The target was bacterial aspartate 1-decarboxylase, the enzyme that converts aspartate to β-alanine.

Target sequence: MLIKVLRAKLHRARVTDANVDYVGSITLDPDLYEHVGLLPGEAVLVADITNGQRFETYVLRGARGSRTVCVNGAAARLVRPGDVLIVMGFGYVTPDEATTLVPRIAVLDEGNDIVRDLEERPGETAG

Starting minibinder, 64 residues: GLTDGFNDEDKELLKKMMDIFDESKSKHRNATEAFVLAQELGVSEEQFDKVFAVLRELYKRRNQ

The predicted pose of the binder on its target:
């Protein structure tokens, strides 16, 4: 039996652009998605903290170092530049594997720079 | 300088990216356009990253 567990998260990623005319995706600076172990083409759940919208899409590679977070396609109608997002990646693992999986979580500032890096091991709590 | 070790293809790519950045008012749109240009030219991710990093540093220094 496989269960779906969080494996990666970009917390408070700020939307830099929204492009309805491009194929449905989220374009991310590789410095951001590589830091948390997300991959180009990987499906992600996106939650918009600013307006409460949620949608699924997939990662596209953007320009490294640009700090780009761009929502493309139909989902671009759900967000505006400046919105604050949570971008989440999940894995399918056995319950035994889930006890050792350490999700990689990065917290971003308003410029999409990584300001805190969270790699919590199972059984450890933040404070 | 910053372009030490650039071959002719790197220098030409840099020039094209600089043209994009000099004409636009948004760095994120500029970065997207530079990336799309590189994909259309068949530029590898490694070459793009190398040249774009130099571009970013040139414009960072210009704005200080």
């Amino acid at each position: 039996m496989l269960i779906k567990v969080l494996r990666a998260k970009l917390h408070r990623a700020r939307v830099t652009d929204a492009n309805v005319d491009y194929v449905g995706s989220i374009t991310l600076d590789p410095d951001l998605y590589e830091h948390v172990g997300l991959l180009p083409g990987e499906a992600v759940l996106v939650a918009d903290i600013t307006n409460g919208q949620r949608f699924e899409t997939y990662v596209l590679r953007g320009a490294r170092g640009s700090r780009t977070v761009c929502v493309n396609g139909a989902a671009a109608r759900l967000v505006r530049p400046g919105d604050v997002l949570i971008v989440m990646g999940f894995g399918y693992v056995t319950p035994d594997e889930a006890t050792t999986l350490v999700p990689r979580i990065a917290v971003l500032d308003e410029g999409n720079d990584i300001v805190r890096d969270l790699e919590e091991r199972p059984g450890e709590t933040a404070g | 300088g910053l372009t030490d070790g650039f071959n002719d293809e790197d220098k030409e790519l840099l020039k094209k990216m600089m043209d994009i950045f000099d004409e636009s008012k948004s760095k994120h749109r500029n970065a997207t356009e530079a990336f799309v240009l590189a994909q259309e030219l068949g530029v590898s991710e490694e070459q793009f990253d190398k040249v774009f990093a130099v571009l970013r540093e040139l414009y960072k220094r210009r704005n200080q």

The site comprised target strand residues D17, T27 and R61, together with loop residues T16, Y22 and the stretch from G62 to T68. The binder faced it with its second and third helices. All structures and binding effects came from computer modelling, with none measured experimentally. Each candidate added one mutation to the current lead, initially the starting design, and was judged against it.

## Candidate 1: V36R

Binder V36, on helix 2, had no lasting contact with the target. Arginine here was expected to enhance affinity, and the candidate became the current lead. R36 rested against target Y22, suggesting that its longer reach helped in this background.

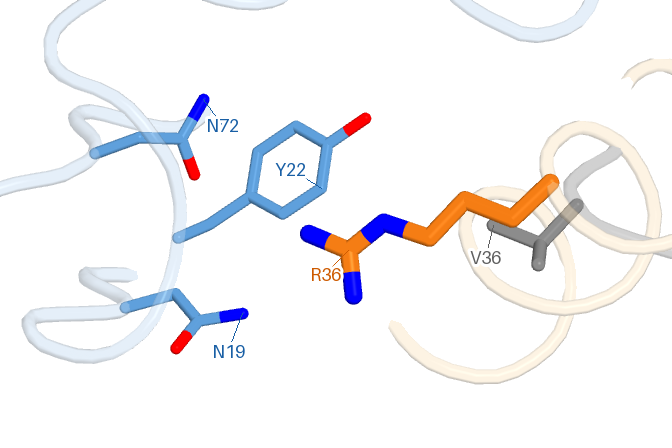
V36R near target N19, Y22 and N72, with the old side chain gray, the new one orange and target residues blue. Here and below, any dashes link polar atoms that lie close in one sampled model; the discussion ignores those that don't recur across predictions.

## Candidate 2: F52M

On helix 3, the ring of binder F52 lay against target A63. With methionine in its place, the design was far less likely to bind, by the model. No reliable bound arrangement emerged, perhaps because a flexible chain could not reproduce the ring's fit against the loop.

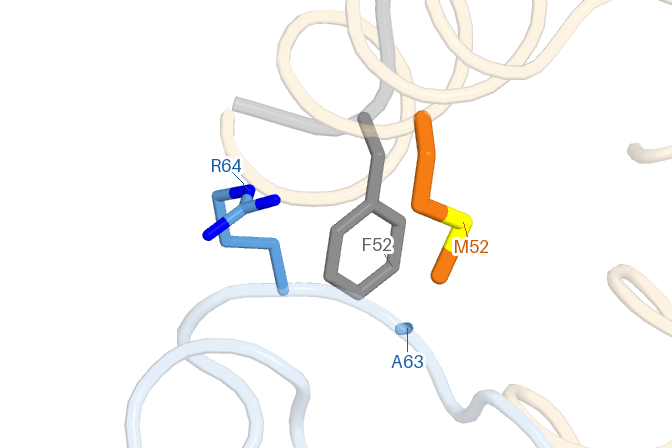
F52M beside target A63 and R64.

## Candidate 3: E45D

Binder E45, on helix 3, packed against target R61 and formed a salt bridge with it. Shortening it to aspartate was expected to enhance affinity, and the mutation was kept. D45 made the same contacts, so the gain may have come from holding the charge on a less mobile side chain.

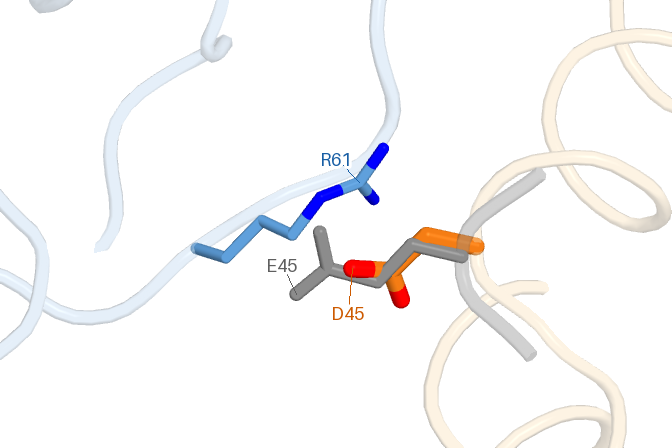
E45D with target R61.

## Candidate 4: D49K

Binder D49, a turn further along, formed salt bridges with target R61 and R64 and also leaned on R64. Lysine was expected to reduce affinity sharply. The model could not place this binder with confidence, plausibly because a positive charge now faced the arginines.

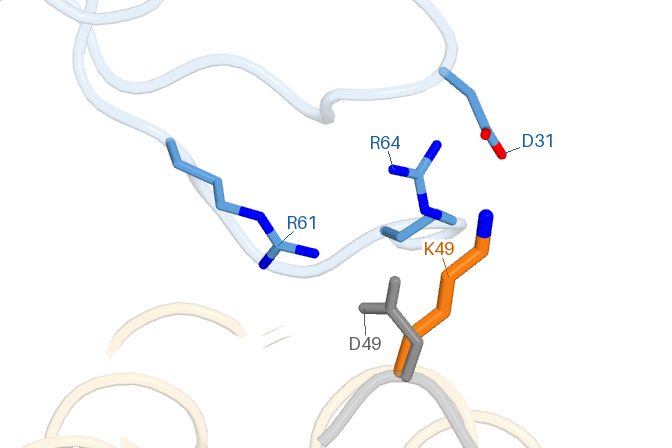
D49K laid onto the earlier design's pose, near target D31, R61 and R64.

## Candidate 5: H28N

From helix 2, binder H28 touched target T16 and hydrogen-bonded to the backbone of target S66. The model rated the asparagine variant less likely to bind. N28 still met T16, and binder F35 gained contact with target A63, but the hydrogen bond disappeared, possibly beyond the shorter side chain's reach.

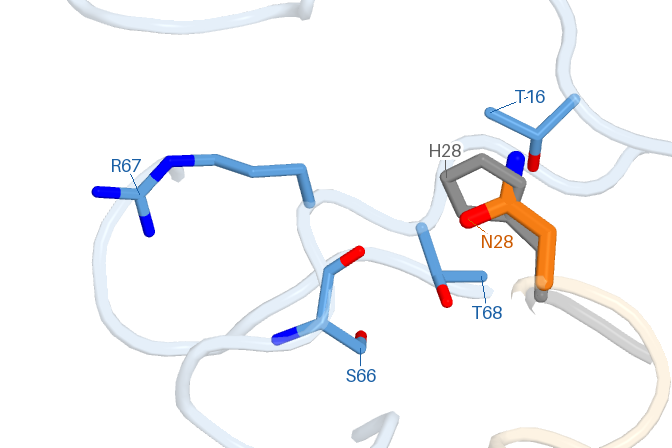
H28N among target T16, S66, R67 and T68.

## Candidate 6: R56M

Binder R56, on helix 3, lay over target G65. A large drop in predicted affinity followed its replacement with methionine, and the complex became uncertain. Glycine leaves polar backbone accessible, which may have suited a guanidinium group better than a nonpolar tip.

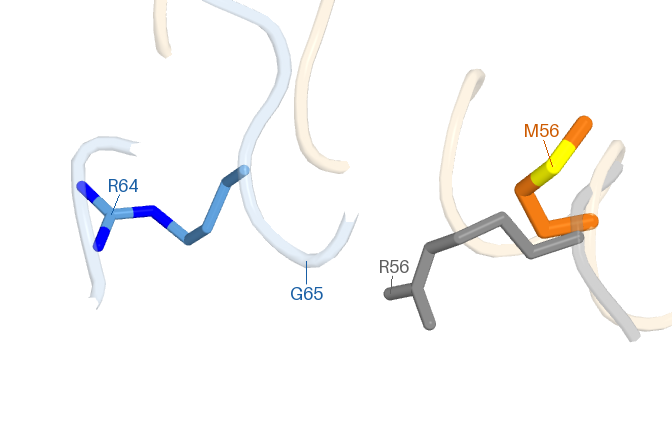
R56M next to target R64 and G65.

## Candidate 7: F48I

The helix 3 residue F48 sat against target A63. Isoleucine made binding less likely, by the model. I48 held no persistent contact, although binder F35 picked up A63. The shorter, branched side chain probably could not span the gap to the loop.

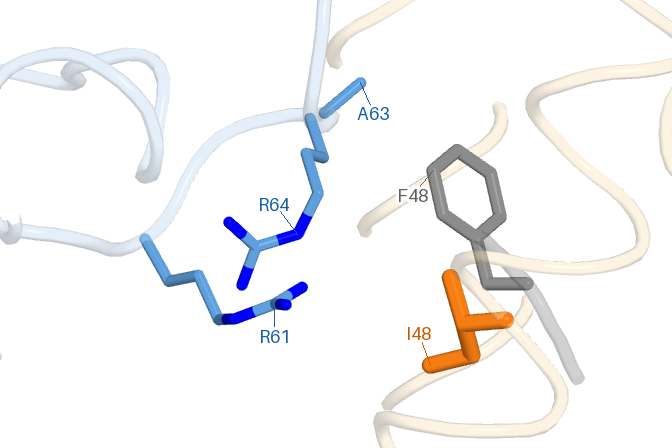
F48I with target R61, A63 and R64.

## Candidate 8: F52W

Tryptophan replaced binder F52, whose ring contacted target A63. This was expected to reduce affinity greatly, and the model found no convincing placement. Taken with F52M, the result suggested a need for phenylalanine's particular size and shape.

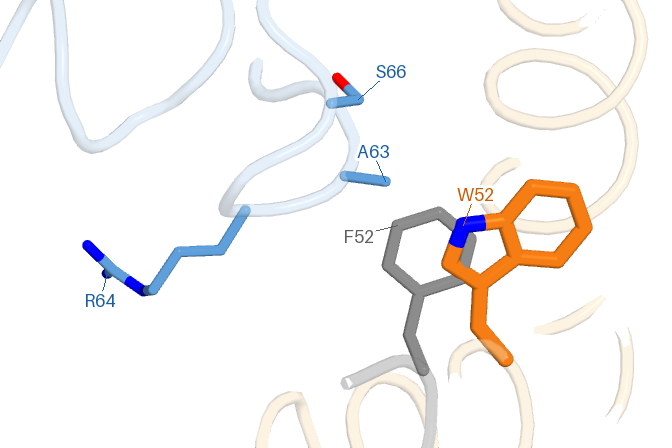
F52W near target A63, R64 and S66.

## Candidate 9: R36M

Binder R36, which rested on target Y22, was changed to methionine. By the model, this candidate was much less likely to bind. It yielded no dependable complex, so contacts could not explain the size of the loss.

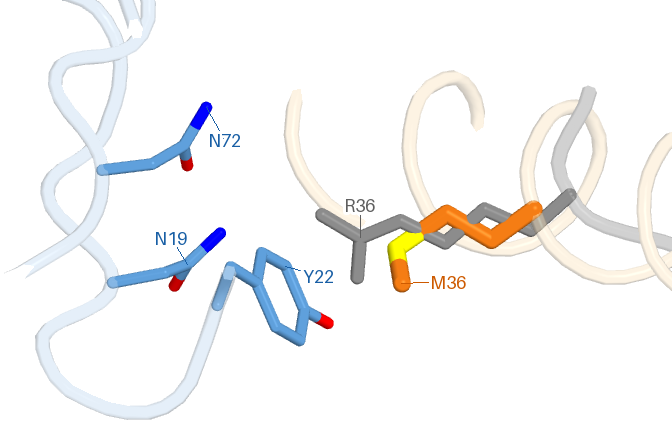
R36M alongside target N19, Y22 and N72.

## Candidate 10: F48M

Methionine took the place of binder F48, a packing partner of target A63. Predicted affinity fell. M48 only grazed target R61, and binder D45 lost its salt bridge to that arginine. Elsewhere, binder H28 gained a hydrogen bond to target T68, while binder R29 packed against target D17 and hydrogen-bonded to the backbone of target A18. These additions apparently did not make up for the missing ring.

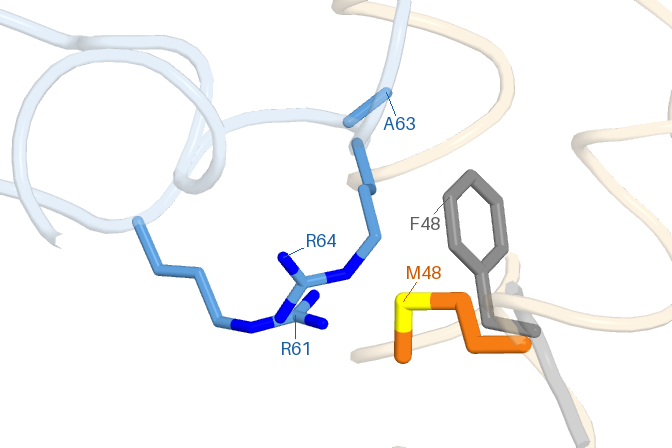
F48M beside target R61, A63 and R64.

## Candidate 11: R29Q

Binder R29, on helix 2, formed a salt bridge with target D17. Glutamine made the design more likely to bind, by the model, and entered the current lead. Q29 packed against D17, where a smaller, neutral polar group may have fitted well enough to outweigh the lost charge pair.

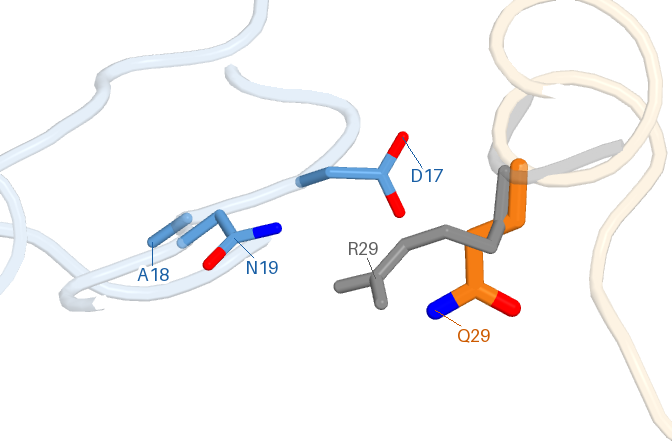
R29Q with target D17, A18 and N19.

## Candidate 12: F35Y

On helix 2, binder F35 covered target R61, G62 and A63. Tyrosine was expected to enhance affinity greatly and was carried forward. Y35 lay against R61 and G62 with no new hydrogen bond evident, leaving the gain unexplained by contacts. Its hydroxyl may have suited the polar surroundings.

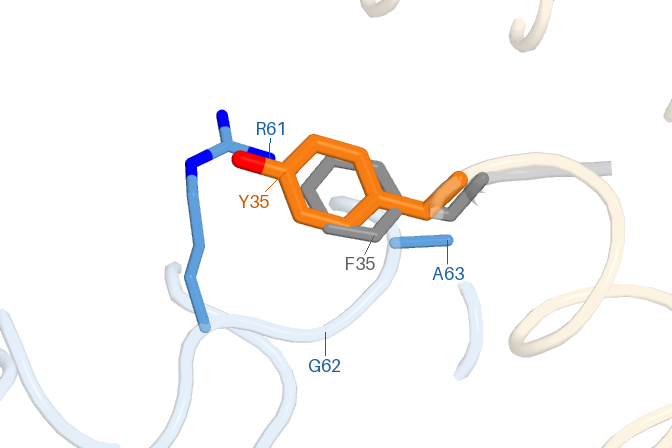
F35Y near target R61, G62 and A63.

## Candidate 13: Y35W

Binder Y35, in contact with target R61 and G62, was enlarged to tryptophan. The model judged binding less likely. W35 retained that packing and hydrogen-bonded to the R61 backbone, but binder Q29 no longer packed against target D17. The bulkier ring may have shifted helix 2.

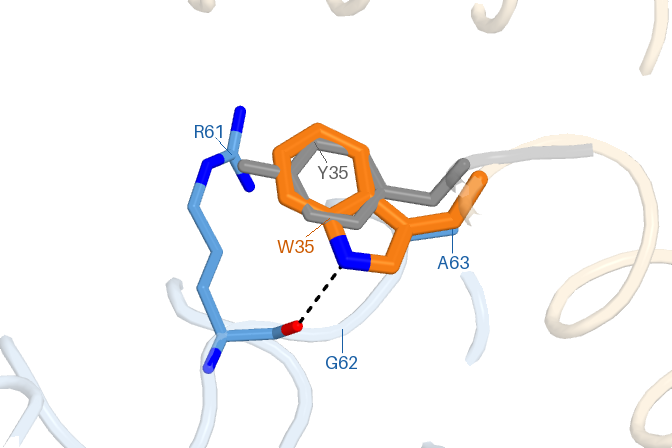
Y35W with target R61, G62 and A63.

## Candidate 14: D45A

Binder D45 held target R61 through packing and a salt bridge. Trimming it to alanine was expected to reduce affinity severely. A45 scarcely reached R61, implying that the charge pairing offered by either aspartate or glutamate mattered here.

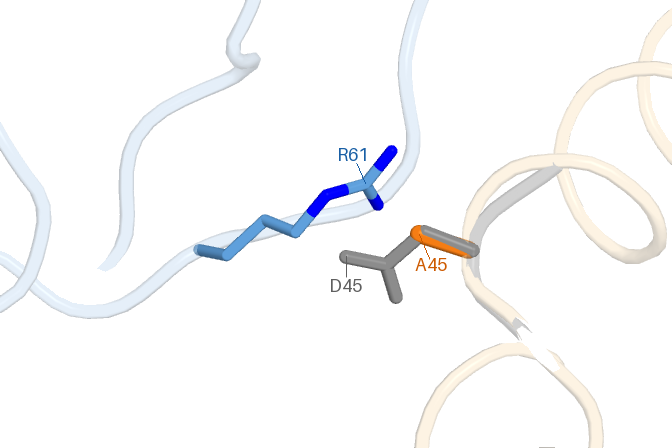
D45A beside target R61.

## Candidate 15: T32K

Binder T32, on helix 2, only brushed target T27 and T68. The lysine variant was far less likely to bind, by the model. K32 hydrogen-bonded to target N72, while binder Y35 lost contact with target G62. Accommodating the long, charged side chain probably disturbed neighbouring packing.

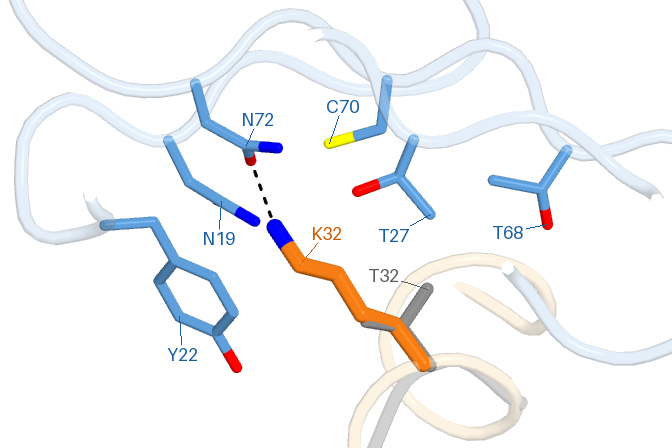
T32K among target N19, Y22, T27, T68, C70 and N72.

## Candidate 16: E33N

Binder E33, also on helix 2, had no consistent partner on the target. Asparagine left predicted affinity about the same and was not adopted. N33 found no partner either, as would fit a position outside the interface.

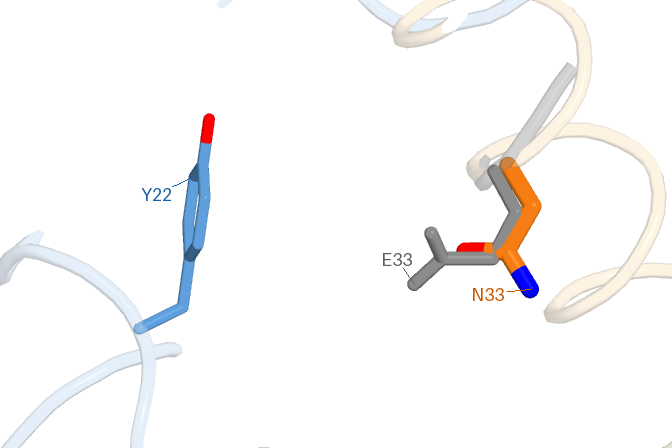
E33N shown with target Y22.

## Candidate 17: R36V

Binder R36, still against target Y22, was returned to the starting valine. Expected affinity hardly changed, and the current lead kept arginine. V36 made no stable contact, and binder Y35 lost its packing with target G62. The earlier advantage of arginine may have faded once the other mutations were present.

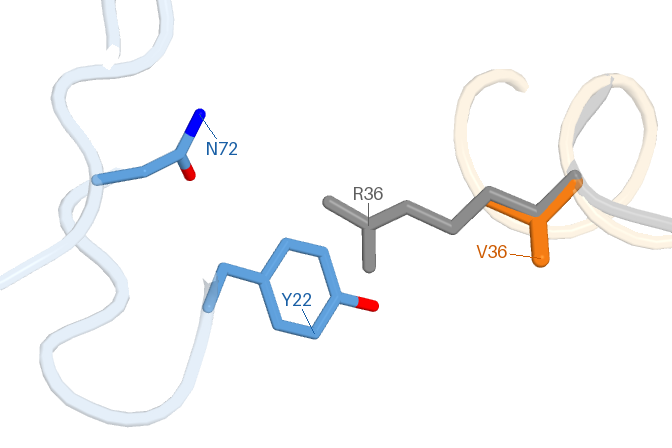
R36V near target Y22 and N72.

## Candidate 18: R36Q

Glutamine was substituted for binder R36, the neighbour of target Y22. The model found this candidate about as likely to bind, so the current lead stood. Q36 made only glancing contact with Y22, again suggesting that this packing was dispensable in this background.

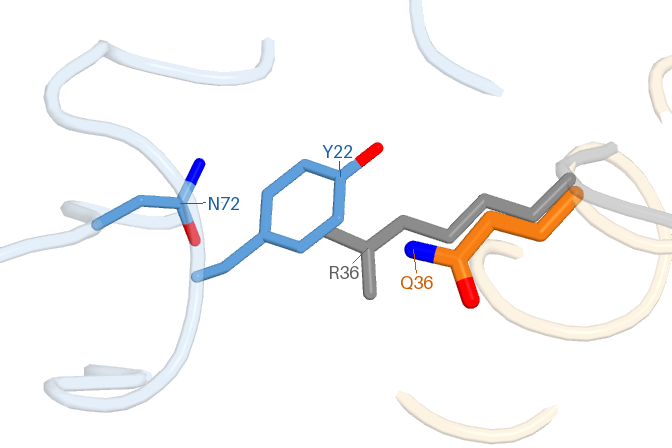
R36Q with target Y22 and N72.

## Candidate 19: D49W

Binder D49, salt-bridged to target R61 and R64, was exchanged for tryptophan. The mutation was expected to reduce affinity steeply, and no trustworthy complex resulted. As with lysine, loss of the negative charge was a likely cause, perhaps compounded by bulk.

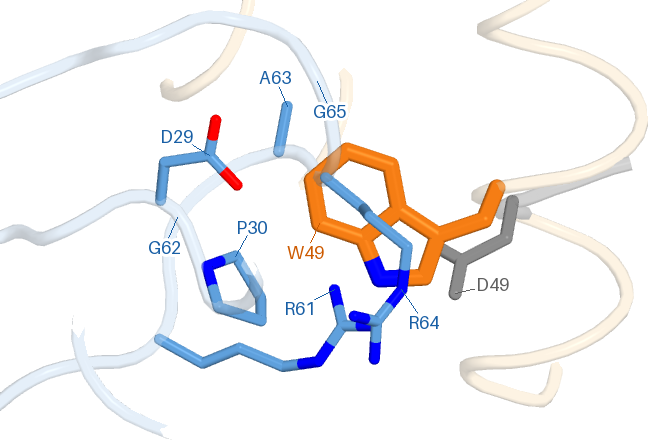
D49W laid onto the earlier design's pose, near target D29, P30 and R61 through G65.

## The resulting design

Candidate 12 was the best overall, combining R29Q, F35Y, V36R and E45D. By the model, it was far more likely to bind than the start. Its interface was confidently predicted and included hydrogen bonds from binder S26 and Q29 to target D17.

Final sequence: GLTDGFNDEDKELLKKMMDIFDESKSKHQNATEAYRLAQELGVSDEQFDKVFAVLRELYKRRNQ

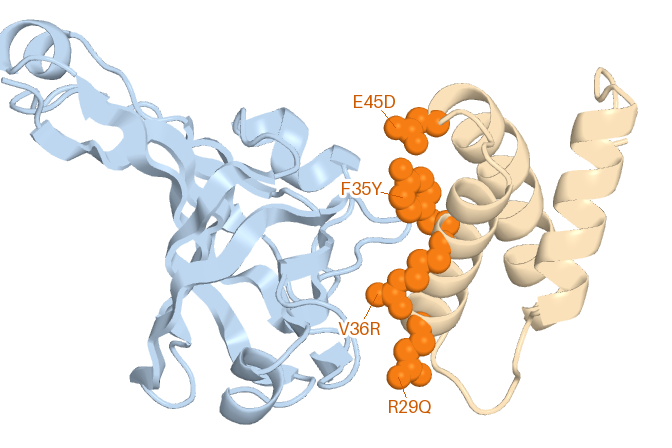
The whole final complex, with the target pale blue, the binder pale orange and side chains that differ from the start as orange spheres.

The predictions favored a binder built around the target segment from R61 to S66. On binder helix 3, this meant aspartates at 45 and 49 facing the target's arginines, phenylalanines at 48 and 52 against target A63, and arginine at 56 over target G65. On helix 2, it meant tyrosine at 35 against target R61 and G62, histidine at 28 reaching the target S66 backbone, and glutamine at 29 beside target D17. Binder position 33 tolerated asparagine, and position 36 accepted arginine, glutamine or valine once the rest was in place.

The changes to avoid in the binder, by the model, were removing the acids at 45 or 49, replacing the rings at 28, 48 or 52 with nonaromatic side chains, enlarging 35 or 52 to tryptophan, and placing lysine at 32 or methionine at 36 or 56.